Student: The target is a coiled-coil protein from Legionella, with this sequence: MSLNEKYSNPHMVTLDFEIEYLKKKISYCNDQIAEFTNKIIVYRRENDKIQRDFLPYYNKDKQIYHEKIQTCEEILEVNKAQIKHHEIIMNKLEQRLEELKDELNRNQHRHGER

The starting design is a 72-residue minibinder: GLKKEVLEAAKEVKELAKKNPKHPSAKFYLEFAEKIEKLAKKANDDDEFDRKMLIIALSNLSQAKEDFEKSQ

Predicted structure:
């Protein structure tokens, strides 16, 4: 076994290194959650604009503005789908975050016990 | 115009989705961009309300593109 192979061996990775690696993964996961939270906020604001600025104006005279109402409703549905899609991904990220936190806690207890 | 910009942005998002099939949003954004293309083809650049809706659609496509760029 070469010296480089010896230090690259997983058994040479200390528990301290594993703990720091997990902390980095947790930080990245938190950053992803924040980003997807921001996307949800943006799409909700766009929905509010459509509902406030467009839809009531066209709903008052549906027969004349049928195509415009349909276009607004279709964009609303696209934005609602965006919100739901990002919520689903964020829930998976939150579940992954909890798994990483549990793994970190187990490794910290082993480190502290030894 | 704005209609053309939206159609070009939708094409870009579709291409990003096809290049990154394992991205968790890839299938969603492919279908999303196709729906926006359909809406944009019906739009009239000279109509003030159509222009406002196209601006929202363009913003949606820009954020989808950003999602692919940040997750790579």
């Amino acid at each position: 076994m070469s010296l480089n192979e010896k230090y690259s061996n997983p058994h040479m990775v200390t528990l301290d290194f594993e703990i720091e690696y997990l902390k980095k993964k947790i930080s990245y996961c938190n950053d992803q959650i924040a980003e997807f939270t921001n996307k949800i906020i943006v799409y909700r604001r766009e929905n509010d604009k459509i509902q406030r600025d467009f839809l009531p104006y066209y709903n008052k005279d549906k027969q004349i503005y049928h195509e415009k109402i349909q276009t607004c409703e279709e964009i609303l549905e696209v934005n609602k789908a965006q919100i739901k899609h990002h919520e689903i991904i964020m829930n998976k990220l939150e579940q992954r975050l909890e798994e990483l936190k549990d793994e970190l806690n187990r490794n910290q207890h082993r480190h502290g016990e030894r | 115009g704005l209609k053309k910009e939206v159609l070009e942005a939708a094409k870009e998002v579709k291409e990003l989705a096809k290049k990154n099939p394992k991205h968790p949003s890839a299938k969603f954004y492919l279908e999303f961009a196709e729906k926006i293309e359909k809406l944009a083809k019906k739009a009239n650049d000279d109509d003030e309300f159509d222009r406002k809706m196209l601006i929202i659609a363009l913003s949606n496509l820009s954020q989808a593109k950003e999602d692919f760029e940040k997750s790579q």

Where does it sit?

Tutor: Against the target's helices, where nonpolar I50, I75 and V78 lie among polar residues such as K68, Q82 and H85. All structures and outcomes here are computed, not measured.

Student: Binder F28 rests on target A81, Q82 and H85. Is F28E predicted to bind more strongly than the start, our baseline?

Tutor: No, far more weakly, and it has no reliable pose. Glutamate probably cannot replace the ring's broad packing surface.

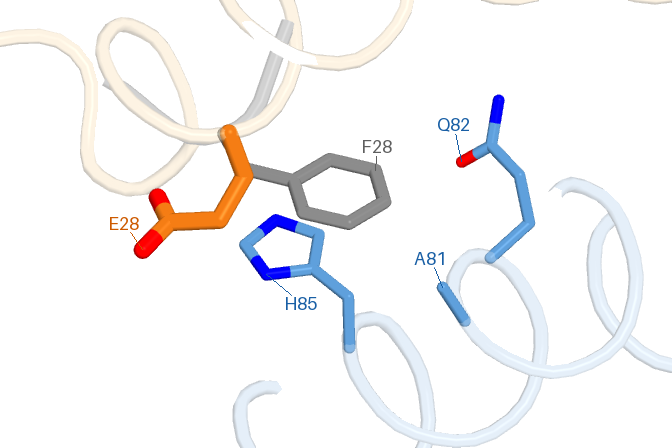
F28E overlaid on the earlier pose by target A81, Q82 and H85, with the old side chain gray, the new orange and the target's residues blue. The close-ups each come from a single predicted structure, whose polar contacts are dashed; the discussion ignores those that don't recur across predictions.

Student: Binder K52 touches target F54. Is predicted binding worse or better with K52T?

Tutor: Worse, and the placement becomes uncertain. Threonine may be too short, and it suits helices less well.

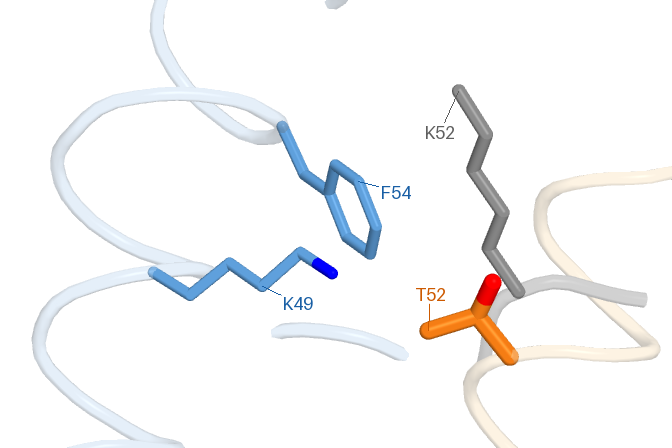
K52T near target K49 and F54.

Student: Binder S25 hydrogen-bonds to target H85, which binder F28 also touches. Is S25D+F28E favourable or unfavourable?

Tutor: Unfavourable in the prediction, with no clear pose. Losing the ring probably hurts again, but aspartate's own effect is unclear.

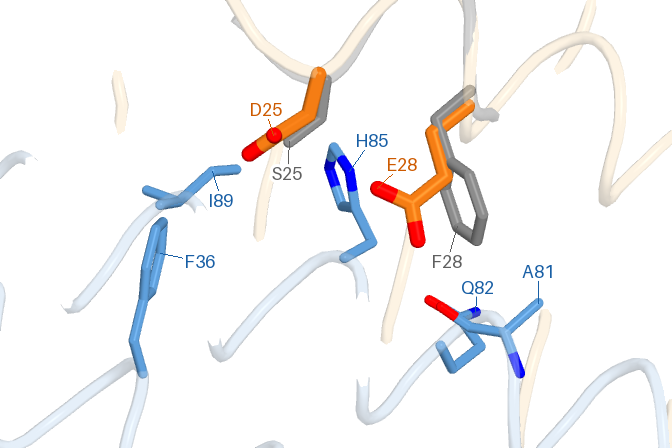
S25D+F28E overlaid on the earlier pose by target A81, Q82, H85 and I89.

Student: Binder F49 meets target F54 and Y58, and binder K52 shares F54. Which way does predicted affinity move with F49W+K52L?

Tutor: Upward, so this candidate becomes the baseline. The pose shifts: W49 hydrogen-bonds to target N47 and nestles among I50, Q51, Y58, Y65, K68 and C72, while L52 lies against target Y43, E46, N47 and I50. Both plausibly bury more nonpolar surface, and tryptophan adds a hydrogen-bond donor.

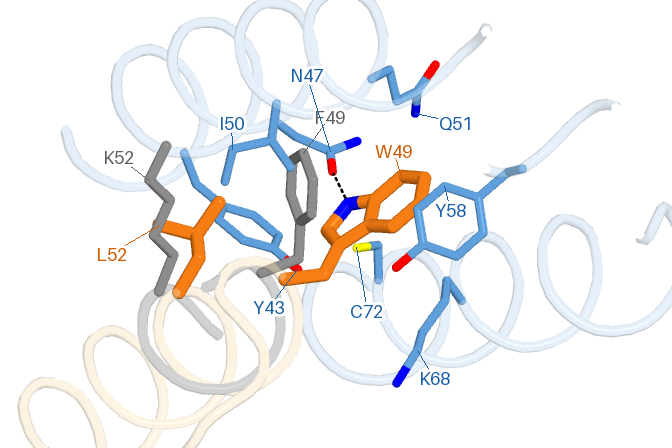
F49W+K52L among target Y43, N47, I50 and Y58, with the old binder overlaid on the new pose.

Student: Binder L39 contacts target E74 and I75, and binder D67 hydrogen-bonds to target Y28 and H86. Would L39R+D67Y bind less well than the baseline?

Tutor: Yes, far less well by prediction, with no dependable pose. Either a charge at a packing position or the loss of aspartate's bonds could be responsible.

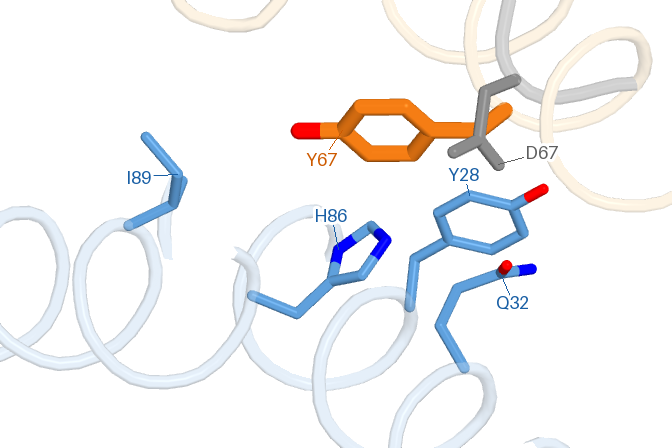
D67Y near target Y28, Q32, H86 and I89.

Student: Binder L52 lies against target Y43, E46, N47 and I50. Is L52A a stronger predicted binder?

Tutor: No, weaker. Alanine touches only target F54, suggesting that leucine's reach matters.

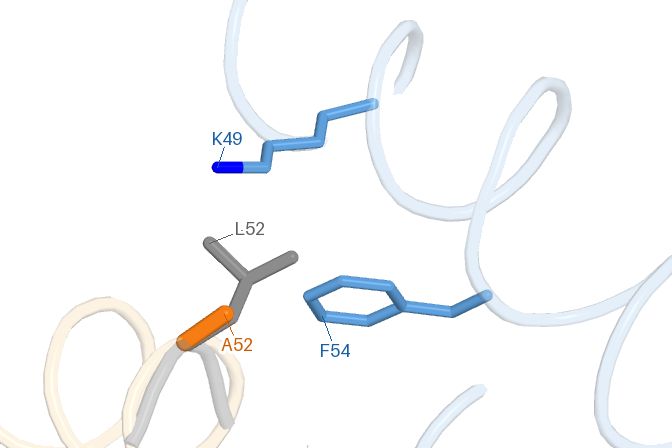
L52A near target K49 and F54, with the old binder overlaid on the new pose.

Student: At that same patch, is modelled binding worse or better with L52E?

Tutor: Far worse, and no convincing pose emerges. A negative charge probably sits badly beside target E46 and nonpolar I50.

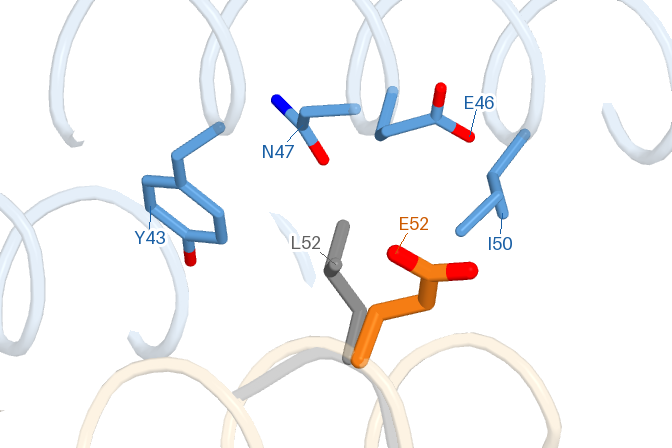
L52E overlaid on the earlier pose by target Y43, E46, N47 and I50.

Student: Binder F28 covers target A81, Q82 and H85, and binder K35 touches target V78. Is F28W+K35M favourable or unfavourable?

Tutor: It is predicted to be unfavourable, and its placement is unresolved. Tryptophan may be too bulky here, though methionine could also contribute.

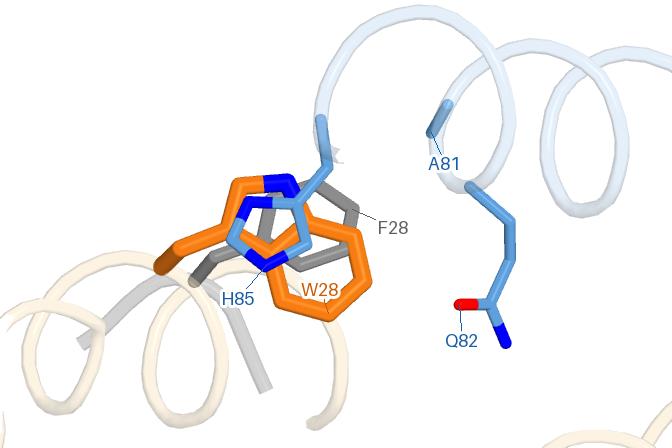
F28W beside target A81, Q82 and H85.

Student: Binder I36 only grazes target V78. Where does computed affinity go with I36L?

Tutor: Upward, and the swap joins the baseline. L36 settles against V78, although binder L39 loses target I75. Branching farther from the backbone probably lets leucine fit more closely.

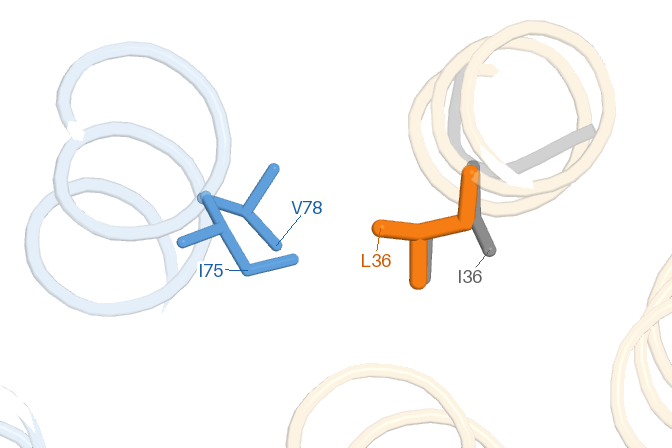
I36L beside target I75 and V78.

Student: Binder F32 leans on target V78 and Q82. Would F32M bind less well?

Tutor: No, it is predicted to bind far better and becomes the baseline. M32 keeps both contacts, while binder Q63 gains hydrogen bonds to target Y28 and Q82. A slimmer, flexible chain may let nearby polar groups align.

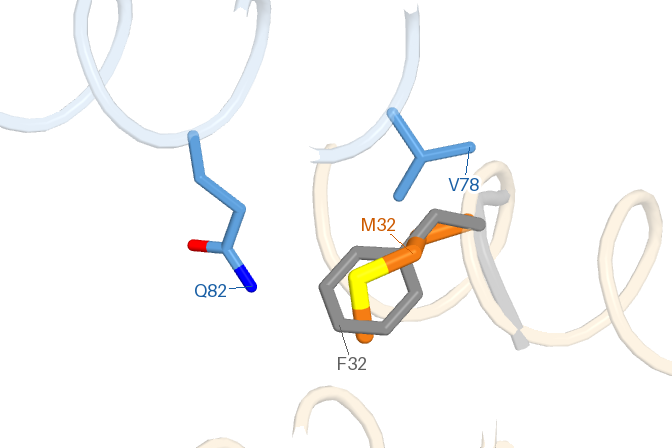
F32M against target V78 and Q82.

Student: With binder M32 now on V78 and Q82, is M32E a stronger predicted binder?

Tutor: No, about equivalent, so methionine stays. E32 keeps the packing and hydrogen-bonds to Q82. Binder N60 and Q63 bond to target K39 instead of Q82, and Q63 loses its bond to target Y28, so gains and losses may cancel.

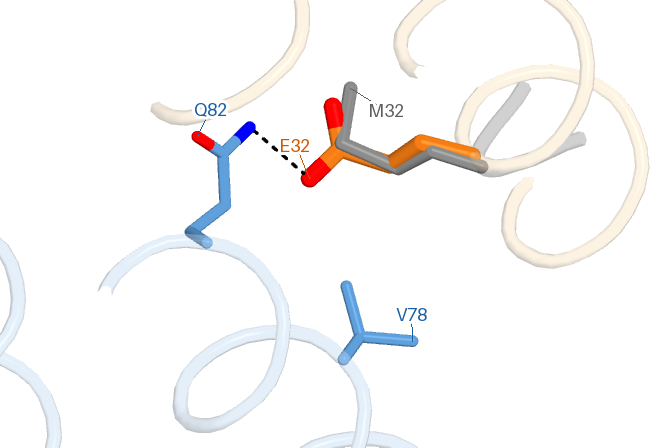
M32E against target V78 and Q82.

Student: Binder W49 bonds to target N47 and fills the space around I50, Y58 and Y65. Is expected binding worse or better with W49F?

Tutor: Worse. Phenylalanine touches target F54, Y58, K68, T71 and C72, but loses the N47 bond and neighbours including I50 and Y65. Tryptophan's size and ring NH both seem useful.

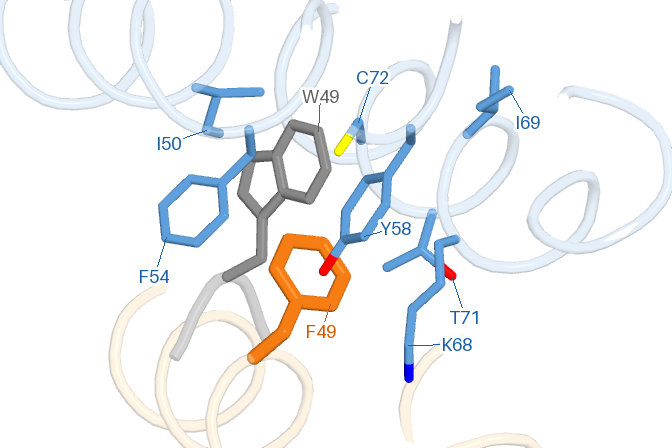
W49F among target I50, F54, Y58, K68 and C72.

Student: Binder S25 still hydrogen-bonds to target H85. Is S25F favourable or unfavourable?

Tutor: Strongly unfavourable, as modelled. The ring touches target H85 and I89 but cannot make serine's bond, and binder Q63 loses its bond to target Q82. Extra packing apparently does not compensate.

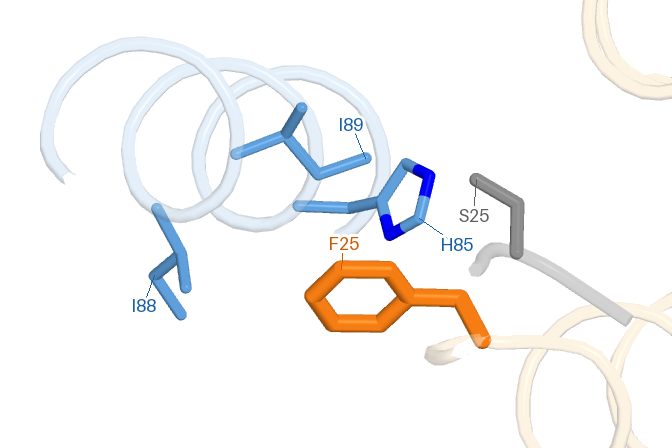
S25F near target H85, I88 and I89.

Student: Binder M32 contacts target V78 and Q82, and binder D50 forms a salt bridge with target K68. Which way does predicted affinity move with M32F+D50T?

Tutor: Sharply downward. F32 keeps both neighbours and T50 hydrogen-bonds to K68, but binder N60 loses its bonds to target N79 and Q82. Undoing the methionine gain could explain much of this, leaving threonine's share unknown.

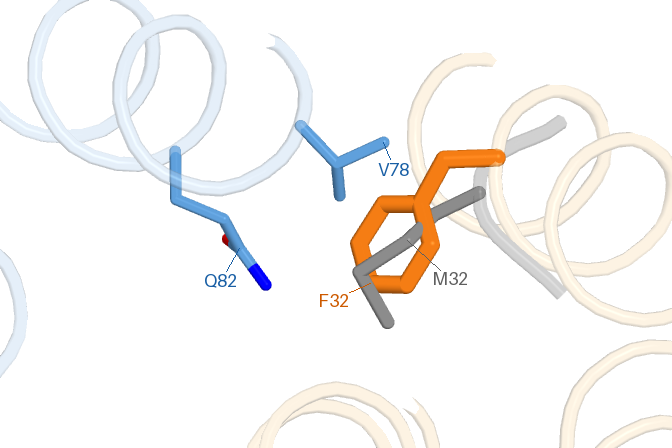
M32F against target V78 and Q82.

Student: Binder L36 rests on target V78. Would L36Y bind less well?

Tutor: Yes, much less well in the prediction. Tyrosine reaches target I75 as well as V78, but binder M32 loses its packing on target Q82, and binder N60 its bond there. The large ring probably disturbs its neighbours.

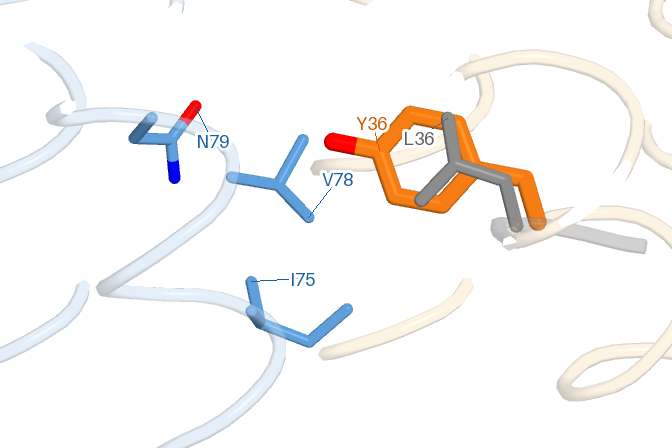
L36Y beside target I75, V78 and N79.

Student: Returning to binder S25 and its bond to target H85, is S25L a stronger predicted binder?

Tutor: No, far weaker. Leucine touches target H85 and I89 without that bond, and binder N60 and Q63 lose theirs to target Q82. As with phenylalanine, nonpolar bulk seems a poor substitute for a small hydroxyl.

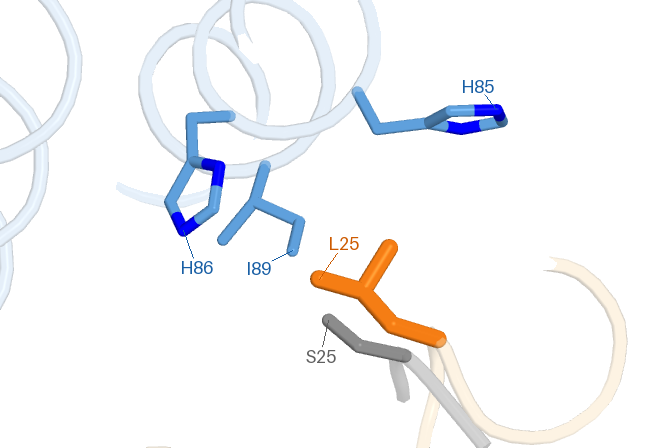
S25L near target H85, H86 and I89.

Student: Binder F28 covers target A81, Q82 and H85, while binder L36 meets target V78. Is computed binding worse or better with F28L+L36I?

Tutor: Far worse. The pose shifts, with L28 on target A81, K84 and H85, and I36 on V78. Binder positions 28 and 32 both lose Q82. Removing the ring and reversing a helpful swap may each contribute.

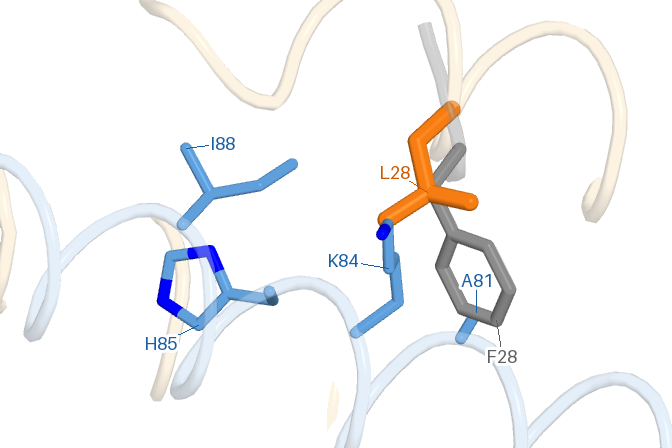
F28L near target A81, K84, H85 and I88, with the old binder overlaid on the new pose.

Student: Binder S59 hydrogen-bonds to target K39. Is S59W favourable or unfavourable?

Tutor: Neither; the prediction looks neutral, so serine stays. Tryptophan lies against K39, perhaps replacing the bond with packing of similar value.

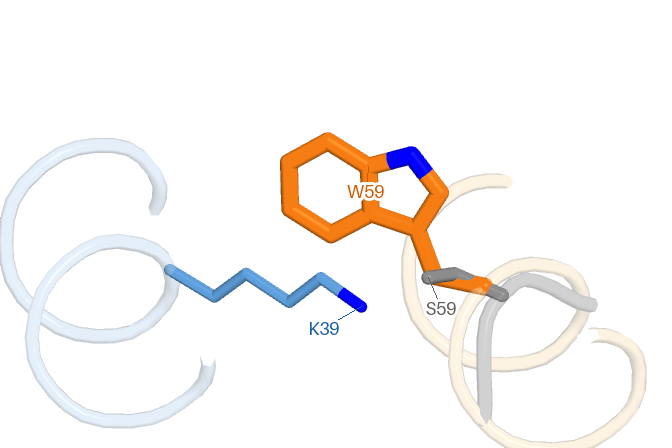
S59W beside target K39.

Student: Binder F28 touches target A81, Q82 and H85, and binder L52 touches target Y43, E46, N47 and I50. Would F28Y+L52F bind less well?

Tutor: Yes, less well by prediction. Both keep their neighbours; tyrosine adds a bond to target Q82's backbone, and phenylalanine reaches target C72. However, binder E48 loses target I50, and binder Q63 its bond to target Y28. These contacts do not clearly explain the decline.

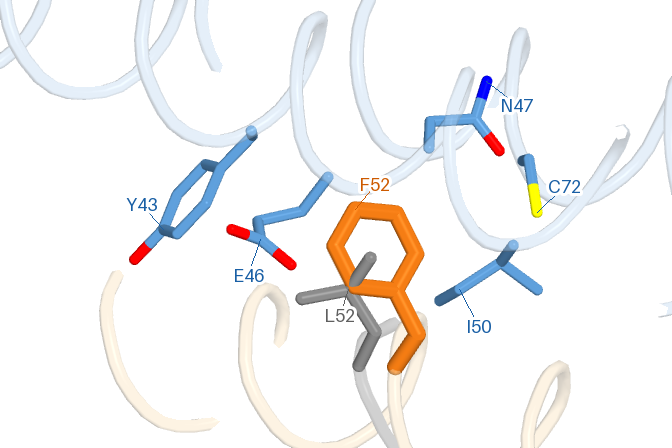
L52F among target Y43, E46, N47, I50 and C72.

Student: Which candidate is best overall?

Tutor: The one carrying F32M+I36L+F49W+K52L, which has a confidently modelled interface and is predicted to bind far better than the start: GLKKEVLEAAKEVKELAKKNPKHPSAKFYLEMAEKLEKLAKKANDDDEWDRLMLIIALSNLSQAKEDFEKSQ

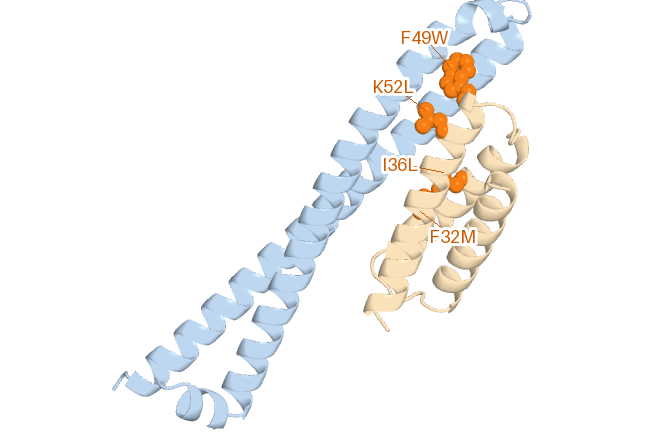
The final complex, with the target pale blue, the binder pale orange and the side chains changed from the start as orange spheres.

Student: What does this target want from a binder?

Tutor: The predictions favour fitted packing from two binder helices. On one, tryptophan at 49 fills the space near target Y58 and Y65 and bonds to N47, while leucine at 52 covers target Y43 and I50. On the other, they favour phenylalanine at 28, a flexible chain such as methionine at 32, and leucine at 36, along the target stretch from V78 to H85.

They also favour keeping the binder's polar contacts: small S25 with target H85, D47 and D50 with target K68, and N60 and Q63 around target Q82, although only S25 is tested alone. Position 32 tolerates glutamate, and 59 tolerates tryptophan. The predictions disfavour glutamate at 28 or 52, short chains at 52, nonpolar bulk at 25 and tyrosine at 36.